The target is the phosphatase KdsC (3-deoxy-D-manno-octulosonate 8-phosphate phosphatase): MASYALLEQARHLQALVLDVDGILSDGFVTLTNSGDEIKSFDIRDGLGMKLAQQAGMKVIIITGRKSNIVEKRMSDLGVDLVFQGREDKGSALREACAQFNILPSDCLYMGDDWPDLSAFAIAGMSVTVPNGHEEVRRRAHLVTQSMGGRGAVREVCDMLLIAKGIYQELLEKYLAVPH

The starting design is a 67-residue minibinder: MTDEEFEELKEEHFQLTRKIYSFMRKVYLAYKKGGEPSEEDAREYERAYARKKEVRRMLEEEERRRQ

The site spans the target's N-terminal helix (Ala5 to Ala10), the stretch from Arg138 to Gln145, and a helical surface from Glu155 to Tyr167. The binder's first helix lies across all three, while its second meets the N-terminal helix. Every structure and outcome here comes from prediction, and none has been measured. Each variant is compared with the parent, the best design up to that point, and its substitutions are carried forward only if it ranks higher.

The first variant has methionine in place of Arg18 and arginine in place of Glu46, and comes out far behind in the prediction. In the parent, Arg18 hydrogen-bonds to the backbone of target Arg138 and Ala140 and rests against His141, whereas binder Glu46 only grazes the site. Methionine cannot donate those bonds, a plausible cause, but the variant has no reliable modelled position from which to read new contacts.

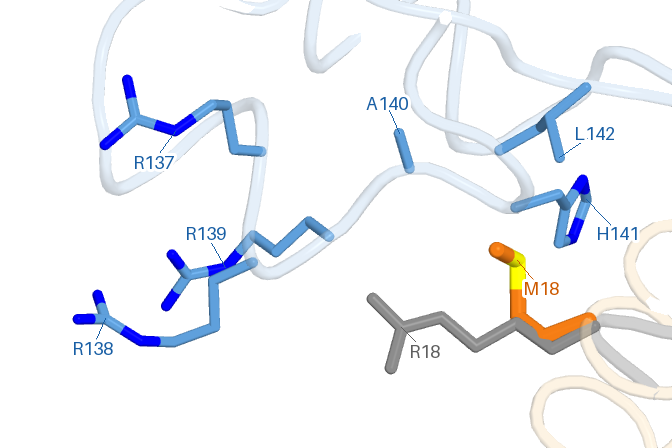
Binder Arg18 (gray) and its methionine replacement (orange), overlaid on the parent's pose beside target Arg138, Ala140 and His141 (blue). Throughout, dashed lines are the polar contacts of just the one model drawn; the text goes by what most predictions agree on, which may be fewer bonds.

With aspartate in place of Met24 and leucine in place of Tyr45, the design ranks far lower. Binder Met24 lies against target Ala10, and binder Tyr45 covers target Ala5 and Leu6 while hydrogen-bonding to their backbone. No clear complex emerges, perhaps because a charge enters a nonpolar patch and leucine lacks tyrosine's hydroxyl.

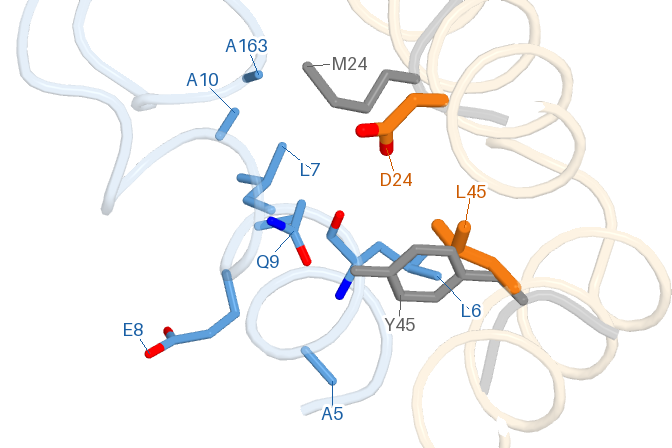
Aspartate for Met24 and leucine for Tyr45, overlaid on the parent's pose near target Ala5, Leu6 and Ala10.

Glutamine in place of Phe14, isoleucine in place of Arg25 and methionine in place of Tyr45 are together predicted to be strongly deleterious. They remove the binder's ring against target Arg139 to His141, its salt bridge to target Glu155, and its tyrosine at the N-terminal helix. The variant's placement is uncertain, and no single loss can be blamed.

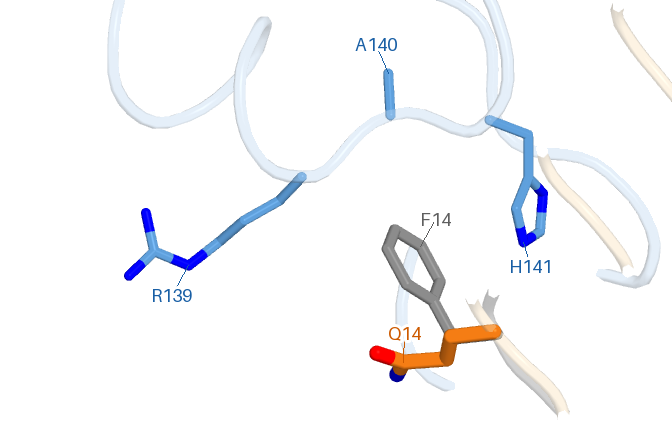
Glutamine for Phe14, overlaid on the parent's pose near target Arg139, Ala140 and His141.

A variant with phenylalanine in place of Tyr28, glycine in place of Tyr31 and glutamate in place of Ala42 ranks much lower. The parent's tyrosines cover the target surface around Ile162, and its Ala42 skims target Leu6. New contacts cannot be assigned, but glycine offers no side chain and tends to destabilize helices, while glutamate may sit poorly beside a leucine.

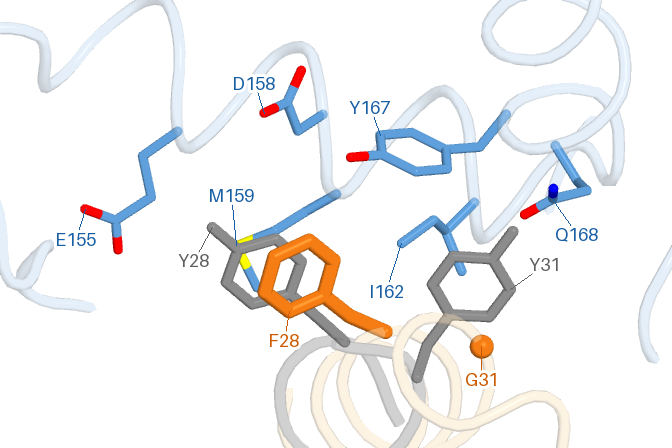
Phenylalanine for Tyr28 and glycine for Tyr31, with target Met159, Ile162 and Tyr167.

Putting tyrosine in place of Thr17 and tryptophan in place of Arg25 leaves the design behind in the prediction. Binder Thr17 touches target His141, and binder Arg25 lies along target Leu142, bonding to Glu155 and the Val143 backbone. The large rings may be hard to accommodate, although there is no dependable complex to confirm this.

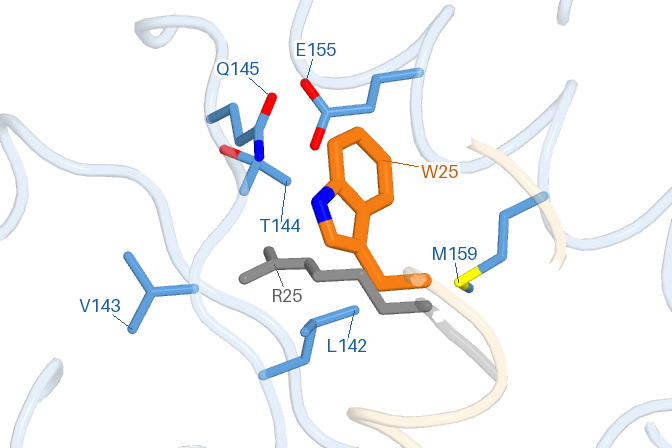
Tryptophan for Arg25, with target Leu142, Val143 and Glu155.

Aspartate in place of Phe23, with arginine in place of both Met24 and Tyr28, is predicted to be highly deleterious. The original side chains meet a largely nonpolar target surface that includes Leu6, Ala10, Met159 and Ile162. Burying charges there is costly, which may be why the variant finds no settled position.

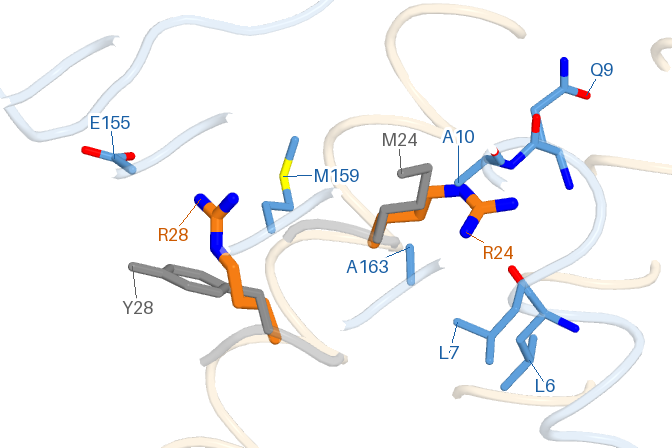
Arginine for Met24 and Tyr28, overlaid on the parent's pose near target Ala10, Glu155 and Met159.

With glutamate in place of Arg18 and phenylalanine in place of Tyr49, the binder ranks far lower. Its placement is unresolved, but glutamate would be expected to repel the target backbone oxygens that accept arginine's hydrogen bonds. Binder Tyr49 leans on target Gln9, and losing its hydroxyl could also contribute.

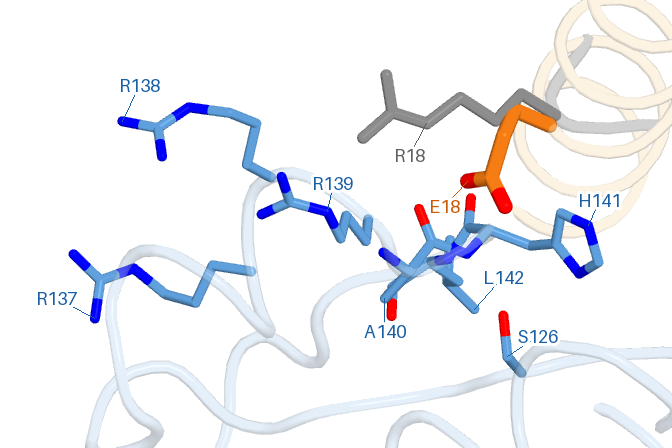
Glutamate for Arg18, overlaid on the parent's pose near target Arg138, Ala140 and His141.

Arginine in place of Phe23, serine in place of Val27 and glycine in place of Leu29 come out far behind in the prediction. Binder Phe23 rests on target Leu6, while the other two only brush target Ile162 and Gln145, respectively. Without a trustworthy complex, lost nonpolar contact and a less stable helix remain possible explanations.

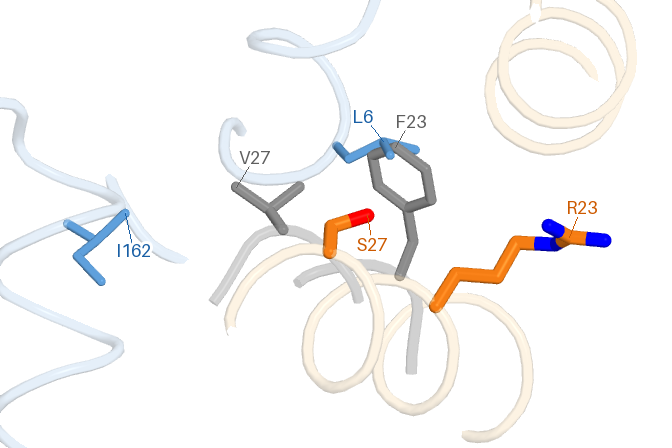
Serine for Val27 and arginine for Phe23, with target Leu6 and Ile162.

A variant with leucine in place of Thr17 and phenylalanine in place of Arg25 ranks far higher and becomes the parent. Binder Leu17 keeps the contact with target His141. Binder Phe25 gives up arginine's salt bridge and backbone hydrogen bond, but spreads across target Leu142, Gln145, Glu155 and Met159. Elsewhere, binder Tyr21 gains a hydrogen bond to the backbone of target Gly124, and binder Arg18 loses its bond to target Arg138. Nonpolar packing apparently outweighs the lost polar contacts, though neither substitution is tested alone. Since tyrosine and tryptophan at these positions ranked lower, size and shape probably matter too.

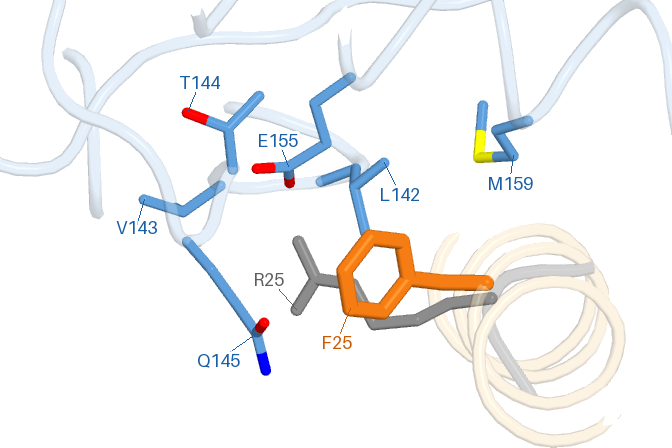
Phenylalanine for Arg25, with target Leu142, Gln145, Glu155 and Met159.

On this parent, phenylalanine in place of Tyr21, histidine in place of Tyr31 and arginine in place of Glu46 are predicted to be strongly deleterious. Binder Phe21 still lies against target Gln9, Met125 and His141, but without a hydroxyl it loses the hydrogen bonds to Gln9 and Gly124. Binder His31 stays on target Ile162 and Tyr167 but drops the bond to Gln168. Binder position 46 remains peripheral, so the missing hydrogen bonds seem the likelier cause.

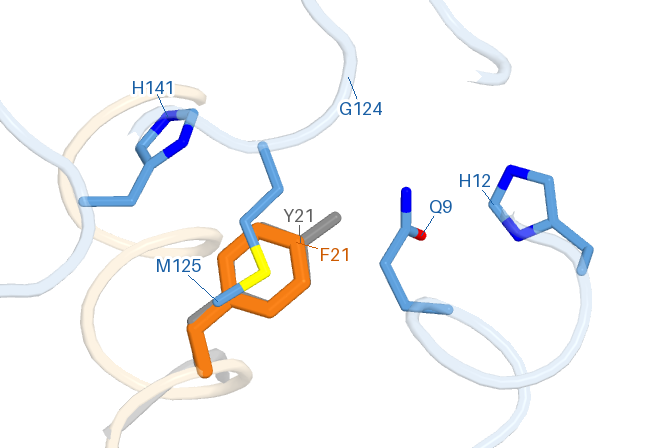
Phenylalanine for Tyr21, with target Gln9, Gly124, Met125 and His141.

Pairing phenylalanine in place of Tyr21 with tyrosine in place of Phe23 gives a design that ranks much lower. Binder Tyr23 gains contact with target Leu6, but binder position 21 again loses its hydrogen bonds. In both Phe21 variants, binder Met24 and Val27 also lose contact with target Leu6. The shared substitution suggests that the hydroxyl helps seat the helix.

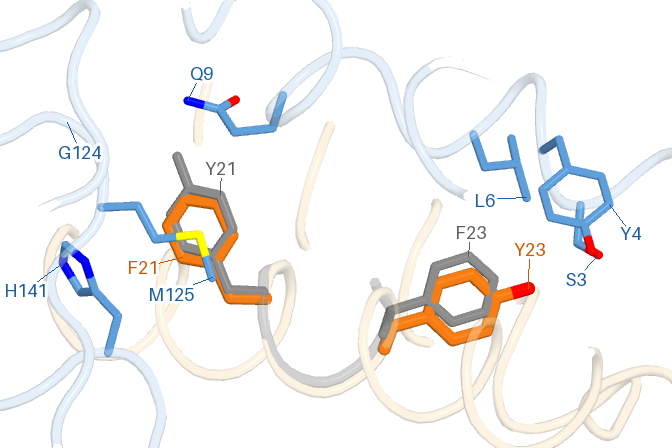
Phenylalanine for Tyr21 and tyrosine for Phe23, with target Leu6, Gln9 and Gly124.

Tyrosine in place of Leu17, phenylalanine in place of Glu36 and glutamate in place of Tyr49 put the binder far behind in the prediction. In the parent, the loop residue Glu36 hydrogen-bonds to the backbone of target Met1, and binder Tyr49 meets target Gln9. The new arrangement is uncertain. Both variants carrying Tyr17 rank lower, hinting at crowding beside target His141, but each has other substitutions.

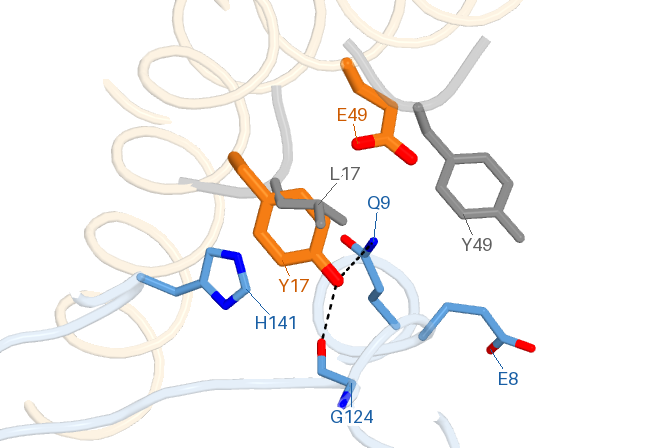
Tyrosine for Leu17 and glutamate for Tyr49, with target Glu8, Gln9 and His141.

With serine in place of Arg18, alanine in place of Leu29 and leucine in place of Ala42, the design ranks far lower. Of these binder positions, only 18 has substantial contacts in the parent, and serine is probably too short to reach the backbone of target Ala140. The prediction gives no firm placement to check this against.

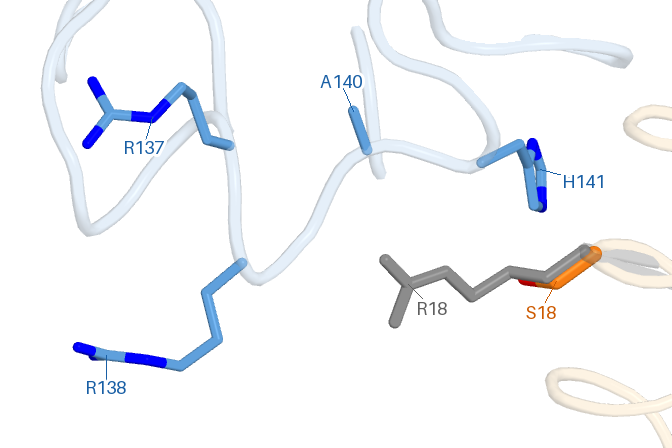
Serine for Arg18, with target Arg138, Ala140 and His141.

Threonine in place of Ile20, tyrosine in place of Phe23 and histidine in place of Tyr31 are predicted to be strongly beneficial, and all are carried forward. Binder Thr20 hydrogen-bonds to target Gln9, which isoleucine could only rest against. Binder Tyr23 meets target Leu6, and binder His31 stays on target Ile162 and Tyr167 without the bond to Gln168. On the binder's second helix, Tyr45 gains a hydrogen bond to target Gln9, and Tyr49 reaches target Glu8. Binder Tyr21 loses its bonds to target Gln9 and Gly124, so those bonds alone may not explain the Phe21 results. Tyr23 and His31 each appeared earlier in a lower-ranked variant, but alongside Phe21, which could have masked a benefit.

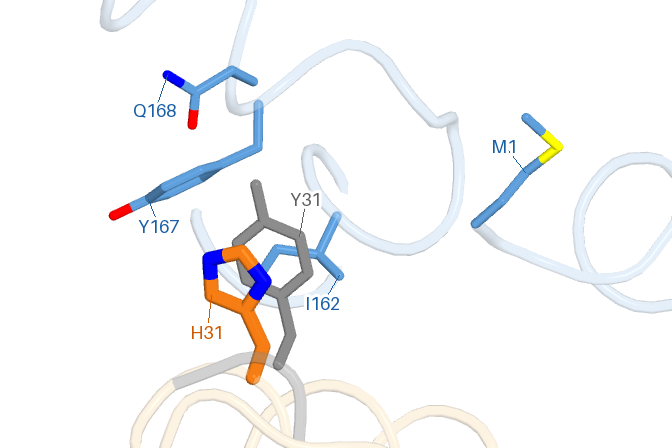
Histidine for Tyr31, with target Ile162, Tyr167 and Gln168.

Restoring threonine in place of Leu17 and isoleucine in place of Thr20 leaves the design far behind in the prediction. Binder Thr17 still touches target His141, but binder Ile20 trades the hydrogen bond to target Gln9 for simple packing. Target Glu8 also loses its contacts with binder Tyr49 and its salt bridge with binder Lys53. This supports Leu17 and Thr20 as a pair without separating their contributions.

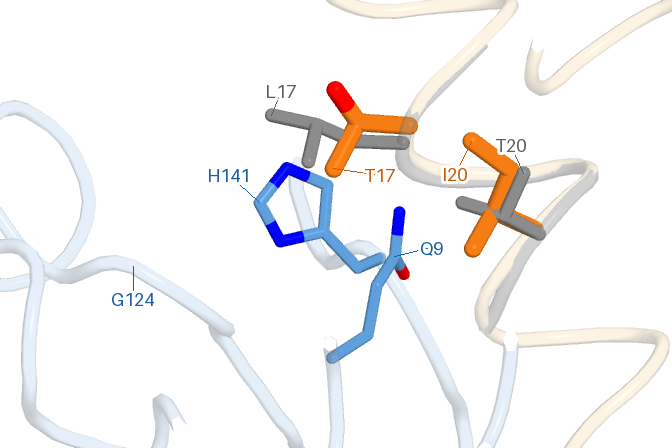
Threonine for Leu17 and isoleucine for Thr20, with target Gln9, Gly124 and His141.

The best design overall carries Leu17, Thr20, Tyr23, Phe25 and His31, ranks far higher than the start, and has a confidently predicted interface: MTDEEFEELKEEHFQLLRKTYSYMFKVYLAHKKGGEPSEEDAREYERAYARKKEVRRMLEEEERRRQ

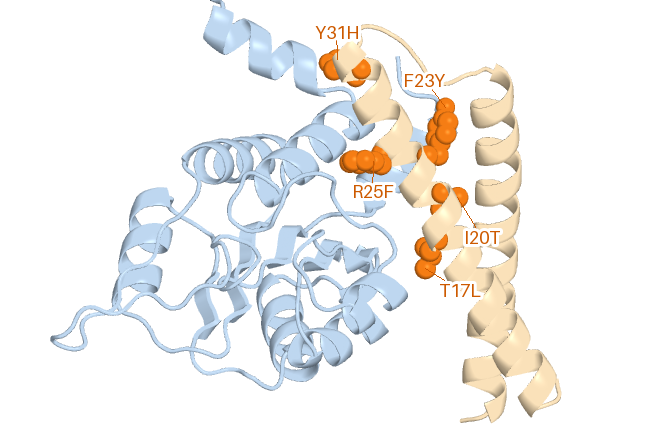
The final complex, with the target pale blue, the binder pale orange and the side chains that differ from the start as orange spheres.

The predictions favor a binder whose first helix presents a broad nonpolar and aromatic face. Binder Phe14, Leu17 and Tyr21 gather around target His141; binder Tyr23, Met24 and Val27 cover target Leu6; and binder Phe25, Tyr28 and His31 extend from target Leu142 across Met159 and Ile162 to Tyr167. Polar groups are favored where they have partners: binder Arg18 at the backbone of target Ala140, binder Thr20 and Tyr45 at target Gln9, and binder Tyr49 and Lys53 at target Glu8.

On the binder, the predictions disfavor charges at positions 23, 24 and 28, glycine in the first helix, replacement of Arg18 or Tyr45, phenylalanine at 21, and larger rings such as tyrosine at 17 or tryptophan at 25. Because every variant combines substitutions, each preference at a single position remains an inference.